The starting design is an 83-residue minibinder against a protease inhibitor I42 family protein from Tenacibaculum.

Target sequence: MINIIRKSSLVLMLVTLLASCNDNDELVIDKNPLNAKIEFKKAKGLDIQVIGTSDDKTADYEWEVIDEVEKKAQRYKAENNEGKAVLGWGPRLGVTKFTLIITSKQQKEPIKVTKEFTRTQKEIDDHNGK

Starting binder: MSREEIRRIHVRILRAIERGEIREKDSFPGPSSDIFDLAGEYVDDDGNIFYLGVANYLSPPVLYVSYDGNIYIFSIDSLRADL

Structure prediction before any mutation:
Amino acid sequence: MINIIRKSSLVLMLVTLLASCNDNDELVIDKNPLNAKIEFKKAKGLDIQVIGTSDDKTADYEWEVIDEVEKKAQRYKAENNEGKAVLGWGPRLGVTKFTLIITSKQQKEPIKVTKEFTRTQKEIDDHNGK
Amino acid sequence: MSREEIRRIHVRILRAIERGEIREKDSFPGPSSDIFDLAGEYVDDDGNIFYLGVANYLSPPVLYVSYDGNIYIFSIDSLRADL
Repeated sequence: MINIIRKSSLVLMLVTLLASCNDNDELVIDKNPLNAKIEFKKAKGLDIQVIGTSDDKTADYEWEVIDEVEKKAQRYKAENNEGKAVLGWGPRLGVTKFTLIITSKQQKEPIKVTKEFTRTQKEIDDHNGK
Repeated sequence: MSREEIRRIHVRILRAIERGEIREKDSFPGPSSDIFDLAGEYVDDDGNIFYLGVANYLSPPVLYVSYDGNIYIFSIDSLRADL
């Protein structure tokens, strides 16, 4: 067990840095090379706006949406507006999975980012005045 | 599919709106039809059919276009930049 609160902190710091360097050297691959993100924004009623962003303002964007009611993924071609893609959705009960698919000339393979939205029965009941 | 294809569809729809060639419809024929404030149809000179859905209450407002087996999504703010 390493205790880092002590006076020999210079030696412990060097050992910690070497361990970190070893981990960093092994992990050369950037897991999110375009800083792709998905955010949800509440809209009217039970609807949401889904906002995707990435650093590549010239990439092709596509949305893929799957929920627990529809087994087949739904695909939508999206405008890349200065790195931003938007989607409006009315999530049904349960989990809806939103994937932004980014086809970039800077990458050998498409980049995918996924975020889940969960609709509860309570939200539906509250909306309906129950 | 390229950004140029999406831009061409965007421009065609803008032109149709400016010419008053959009027919009002009751709904947009897609899986999320209940999110739209407005729905419309445009038929071009070649007989291609475009269905439109506008969610004007979103921020930014969103336009869906169904054409040739695909659904395309645009921000309305980018439409204004083209006008």

The binder's fourth strand pairs with a target strand, with backbone hydrogen bonds from Ile71 and Ile73 to target Lys77 and Glu79. Next door, binder Val62 and Tyr64 cover target Val86 and Leu87, while loops reach target Asp47, Gln49 and Trp89. All structures and binding effects here are computed, not measured. Each variant edits the best binder so far, called the reference, and is compared with it.

## Variant 1: Met1Asn

Met1Asn is predicted to be severely damaging. The binder's terminal methionine has no stable contact with the target, yet with asparagine the complex cannot be modelled reliably. The contacts do not explain this.

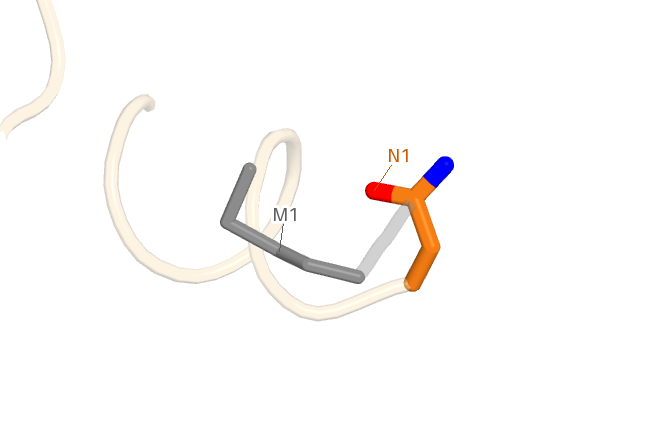
Met1Asn, with the old binder overlaid on the new pose and no target residue in range; close-ups show old side chains gray, new ones orange and target residues blue. In every panel, a dashed line is a polar contact in that particular model; the text goes by what most predictions agree on, which may be fewer bonds.

## Variant 2: Ser59Tyr + Ile71Val

Ser59Tyr + Ile71Val is expected to hurt. In the reference, the backbone of loop residue Ser59 bonds to target Gln49, and Ile71 lies against target Tyr76. The variant has no dependable placement. Added loop bulk or thinner strand packing could be responsible.

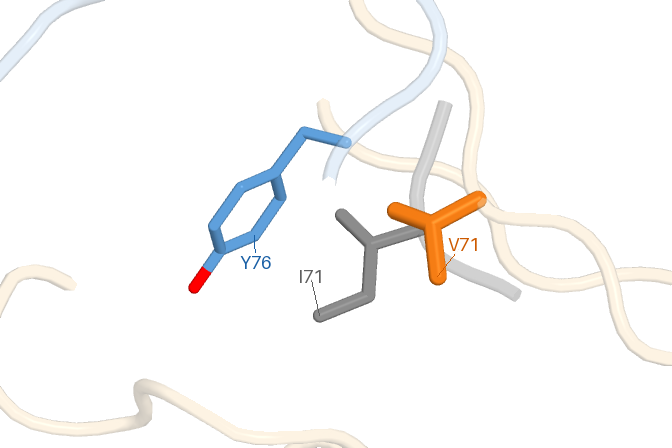
Ile71Val beside target Tyr76.

## Variant 3: Ser59Asp + Ser78Asn

Ser59Asp + Ser78Asn is predicted to boost binding and becomes the reference. Binder Asp59 keeps the backbone bond to target Gln49 and adds another to Lys84. In the binder's second helix, Asn78 hydrogen-bonds to target Asn81 as well as Glu79, while binder Tyr57 loses its packing against target Asp47. Either edit could carry the gain.

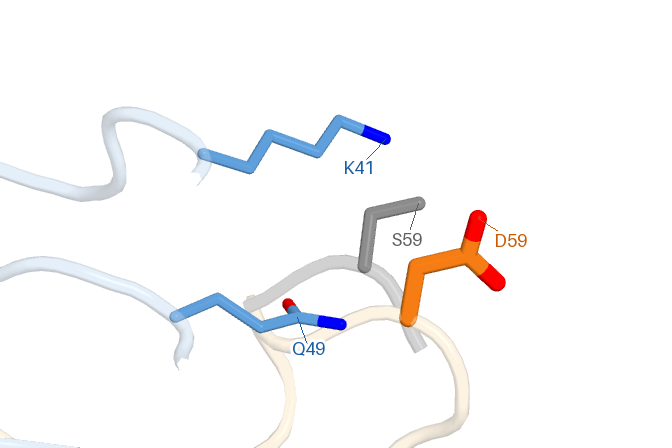
Ser59Asp with target Lys41 and Gln49.

## Variant 4: Asn78Ser

Asn78Ser is predicted to be tolerated, with about the same result, and the reference keeps Asn78. Serine retains the bond to target Glu79 but no longer reaches Asn81. This points to binder Asp59 as the useful edit in the previous pair, plausibly because an acid suits the nearby target lysines.

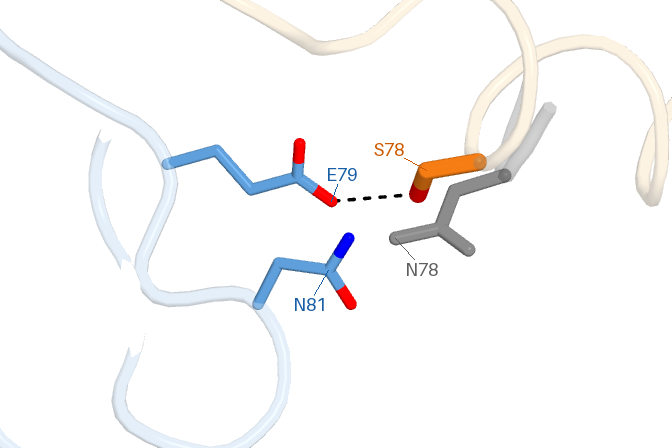
Asn78Ser with target Glu79 and Asn81.

## Variant 5: Arg7Tyr + Tyr64Leu + Ser75Asn

The calculation strongly disfavors Arg7Tyr + Tyr64Leu + Ser75Asn and leaves the binder's position uncertain. In the reference, Tyr64 touches target Tyr76 and Leu87 and bonds to the Gly88 backbone. Binder Ser75 bonds through its backbone to target Glu79, and binder Arg7 has no lasting contact. Losing the tyrosine's ring and hydroxyl is a plausible cause, but is not isolated.

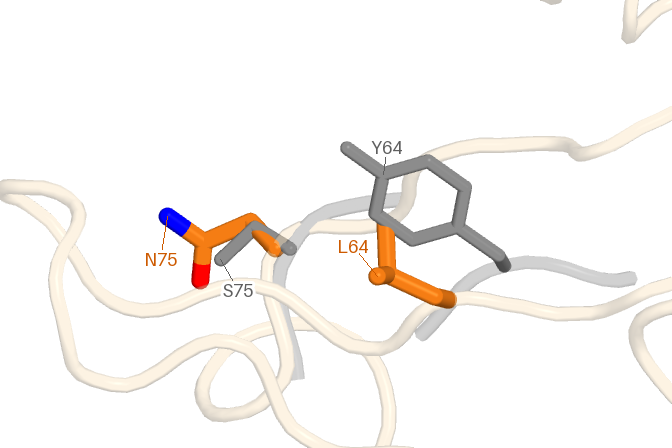
Tyr64Leu and Ser75Asn, with the old binder overlaid on the new pose and no target residue near enough to draw.

## Variant 6: Tyr57Met + Asn70Glu

Tyr57Met + Asn70Glu is predicted to be advantageous, and both edits carry forward. Binder Asn70 only grazes target Lys77, whereas glutamate forms a salt bridge with it. Methionine stays against target Lys44 but gives up Ala43 and the hydrogen bond to Asp47. Elsewhere, binder Arg3 gains bonds to the target backbone at Tyr61 and Ala78. The new charge pair is an appealing explanation, though the edits are not separated.

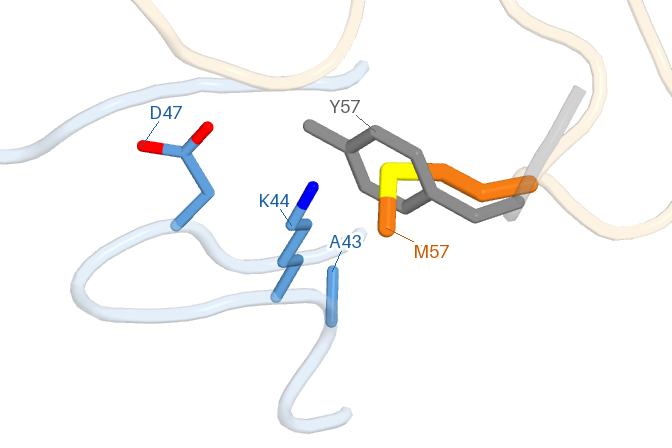
Tyr57Met with target Ala43, Lys44 and Asp47.

## Variant 7: Ile73Val + Asn78Glu

Ile73Val + Asn78Glu is predicted to diminish binding sharply. Valine preserves the strand pairing but loses target Ala78. The glutamate keeps a bond to target Asn81 but lets go of Glu79, a fellow acid. Binder Arg3 also loses its bonds to the target backbone. Reduced packing and repulsion may both contribute.

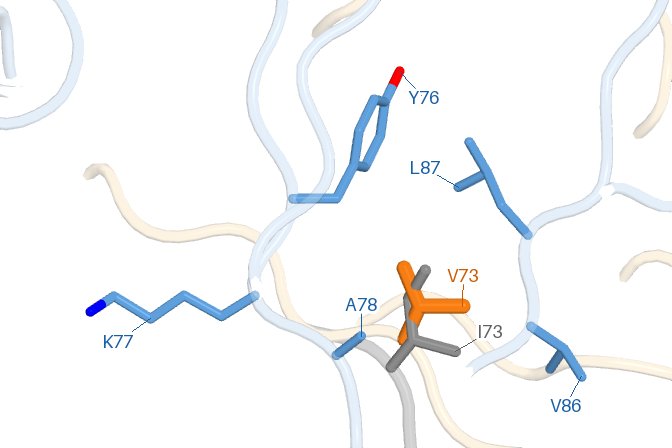
Ile73Val among target Tyr76, Lys77, Ala78, Val86 and Leu87.

## Variant 8: Pro31Leu + Asp59Tyr

Pro31Leu + Asp59Tyr is expected to hurt badly, and no trustworthy complex emerges. In the reference, Pro31 rests on target Tyr76 and Trp89, and the backbone of binder Asp59 bonds to target Gln49 and Lys84. Removing a rigid proline and an acid together may unsettle both loops.

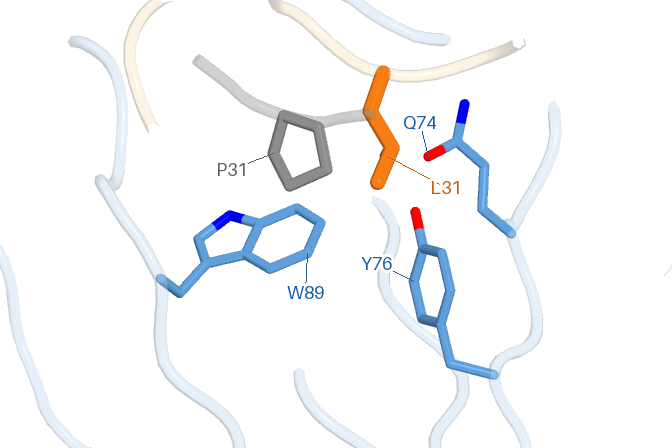
Pro31Leu with target Gln74, Tyr76 and Trp89.

## Variant 9: Arg3Pro

Arg3Pro is disfavored by the calculation. From the binder's first helix, arginine forms a salt bridge with target Asp60 and bonds to the target backbone at Tyr61 and Ala78. Proline makes no lasting contact, presumably because it lacks the reach, charge and hydrogen-bond donors.

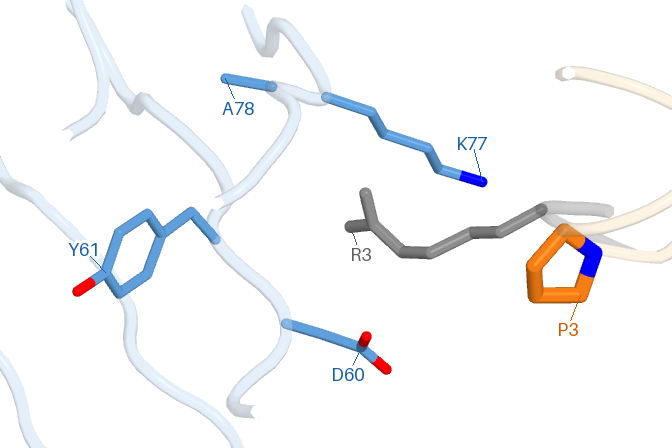
Arg3Pro with target Asp60, Tyr61, Lys77 and Ala78.

## Variant 10: Asp34Asn + Ile73Val

Asp34Asn + Ile73Val is predicted to be very damaging. Neutralizing binder loop residue Asp34 relieves a like-charge approach to target Asp47, but the backbone bond to that residue goes too. Valine again loses target Ala78, making it a suspect in both pairs that contain it.

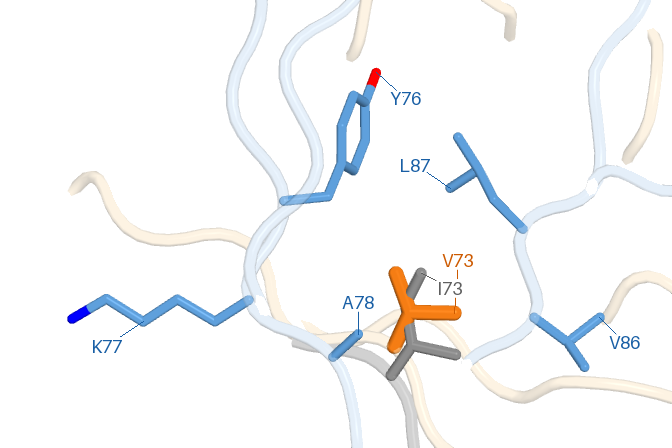
Ile73Val with target Tyr76, Lys77, Ala78, Val86 and Leu87.

## Variant 11: Leu58Pro + Pro60Leu

With Leu58Pro + Pro60Leu, binding is predicted to diminish. Binder residue 58 leaves target Gln49 and Gly88 for Ala43, while residue 60 stays on target Val86. Binder Met57 abandons target Lys44 and takes over the vacated contacts. Moving the proline appears to rearrange the loop unfavorably.

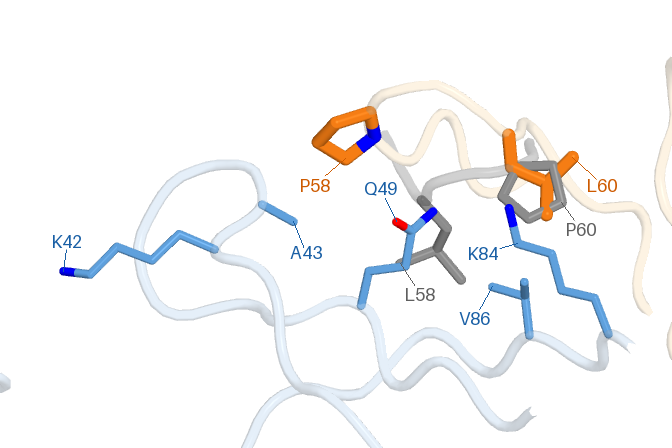
Leu58Pro and Pro60Leu, with the old binder overlaid on the new pose, near target Lys42, Ala43, Gln49, Lys84 and Val86.

## Variant 12: Leu58Arg + Glu70Lys + Asn78Asp

Leu58Arg + Glu70Lys + Asn78Asp is heavily disfavored by the calculation, with no reliable binding arrangement. In the reference geometry, lysine would face target Lys77, aspartate would face target Glu79, and arginine would replace the leucine packed against target Gln49 and Gly88. Charge repulsion seems likely, but no single edit can be blamed.

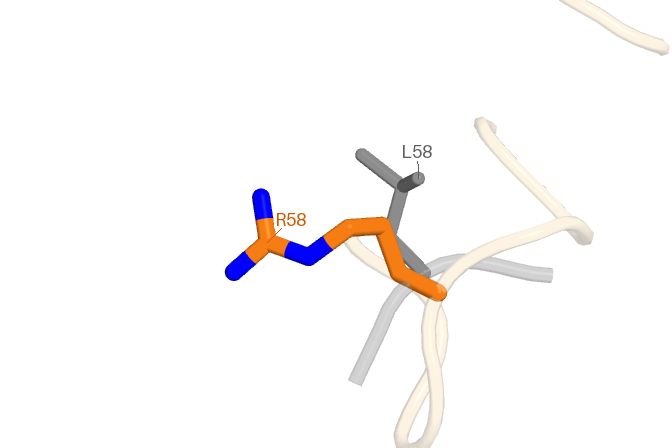
Leu58Arg, with the old binder overlaid on the new pose and no target residue within drawing range.

## Variant 13: Pro31His + Pro60Gln

Pro31His + Pro60Gln is expected to hurt considerably. Histidine keeps target Trp89 but loses Tyr76, and glutamine only brushes target Val86. The binder shifts, and its Arg3 loses its bonds to the target backbone. The prolines may supply loop shape as well as nonpolar contact.

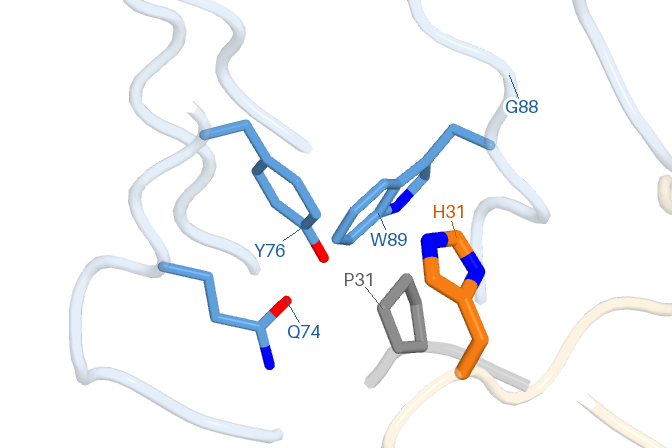
Pro31His with target Gln74, Tyr76, Gly88 and Trp89.

## Variant 14: Arg3Glu

The charge reversal Arg3Glu is predicted to be damaging. An acid now sits beside target Asp60, and the salt bridge and bonds to the target backbone disappear. Since uncharged proline also fares worse, losing arginine's interactions may be explanation enough, with or without repulsion.

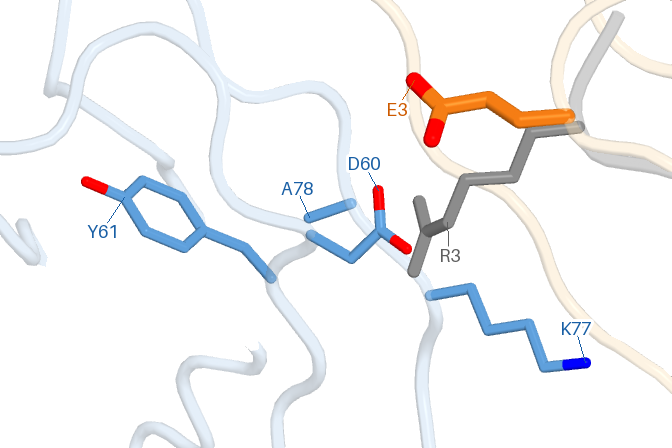
Arg3Glu with target Asp60, Tyr61, Lys77 and Ala78.

## Variant 15: Glu70Trp + Tyr72Glu

Glu70Trp + Tyr72Glu is predicted to diminish binding greatly. Tryptophan finds no stable partner, and the salt bridge to target Lys77 is lost. Binder Glu72 touches that lysine, as the tyrosine does in the reference, but forms no replacement bridge. The acid's exact position apparently matters.

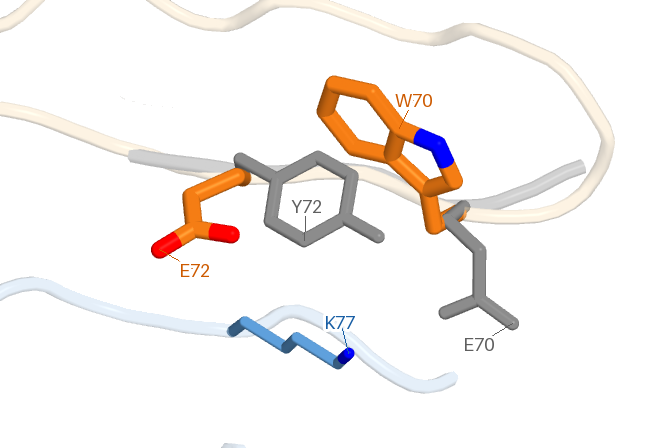
Glu70Trp and Tyr72Glu with target Lys77.

## Variant 16: Ile73Val

Ile73Val alone is strongly disfavored by the calculation. Strand pairing and contact with target Tyr76 survive, but the side chain trades target Ala78 for Leu87. Binder Asp34 and Asp59 also lose backbone bonds to target Asp47 and Lys84. Isoleucine's extra carbon probably helps seat the strand, and its removal could account for variants 7 and 10.

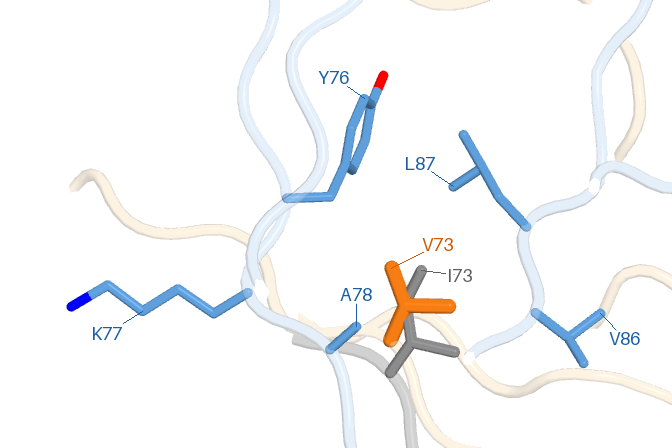
Ile73Val near target Tyr76, Lys77, Ala78, Val86 and Leu87.

## Variant 17: Val62Leu

Val62Leu is expected to help and joins the reference. On the binder's third strand, valine scarcely reaches target Val86, whereas leucine sits against it, probably closing a hydrophobic gap. Binder Ile35 regains target Trp89, although some loop contacts lapse, including binder Pro60 with target Val86.

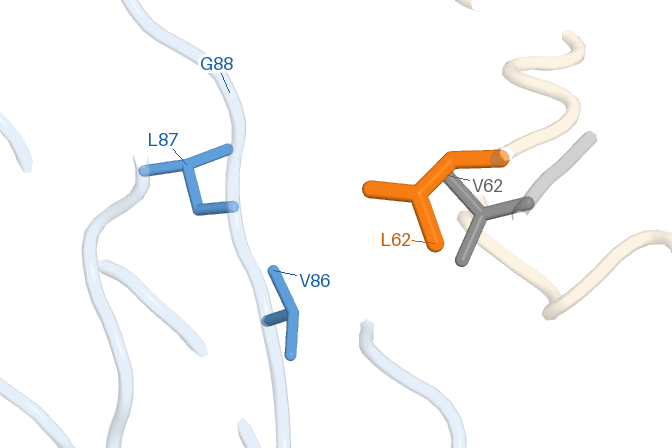
Val62Leu with target Val86, Leu87 and Gly88.

## Variant 18: His10Ala + Met57Tyr + Ser75Ile

The calculation favors His10Ala + Met57Tyr + Ser75Ile, which becomes the reference. Isoleucine keeps serine's backbone bond to target Glu79 and adds packing against Glu79 and Asn81. Tyrosine restores the hydrogen bond to target Asp47, while binder position 10 has no lasting contact in either form. Both interface edits could contribute, and an indirect effect of alanine in the helix remains possible.

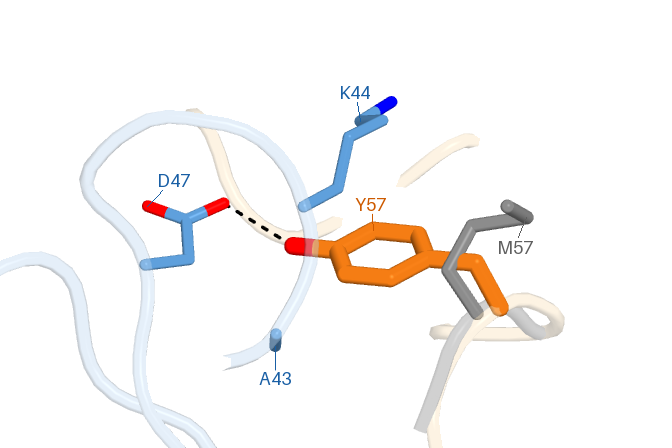
Met57Tyr with target Ala43, Lys44 and Asp47.

## Variant 19: Arg3Leu + Leu62Lys

Arg3Leu + Leu62Lys is predicted to be highly damaging. Binder Leu3 touches target Glu79 but cannot replace arginine's salt bridge or hydrogen bonds. Binder Lys62 still meets target Val86, bringing a charge to a nonpolar contact, and binder Ser32 and Ile35 lose target Trp89. Both edits may share the cost.

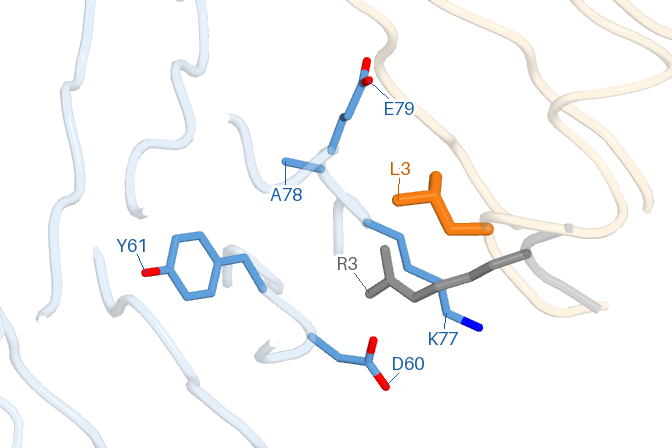
Arg3Leu with target Asp60, Tyr61, Lys77, Ala78 and Glu79.

## The resulting design

Variant 18 is the best overall and is predicted to be far better than the start. It carries His10Ala + Ser59Asp + Val62Leu + Asn70Glu + Ser75Ile + Ser78Asn, with Tyr57 back in place.

Final binder: MSREEIRRIAVRILRAIERGEIREKDSFPGPSSDIFDLAGEYVDDDGNIFYLGVANYLDPPLLYVSYDGEIYIFIIDNLRADL

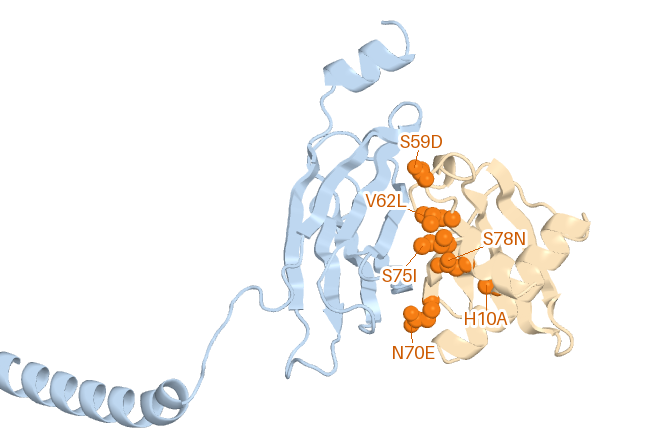
The final complex, with the target pale blue, the binder pale orange and side chains that differ from the start as orange spheres.

## What this target wants

The predictions favor a binder strand paired along target Lys77 to Glu79, with enough nonpolar bulk around it. Single edits give the clearest evidence: isoleucine over valine at binder position 73, leucine over valine at 62 against target Val86, and arginine at 3 for target Asp60 and the nearby backbone. Binder Asp59 is also well supported, and forms a salt bridge with target Lys41 in the final model.

Combined edits suggest, less firmly, keeping binder Glu70 opposite target Lys77, along with the binder's hydrogen-bonding Tyr64, its Ile75, and the loop residues Pro31, Leu58 and Pro60. Binder position 78 accepts serine or asparagine. The predictions argue against trimming packed side chains, relocating loop prolines, and placing like charges opposite target Asp60, Lys77 or Glu79.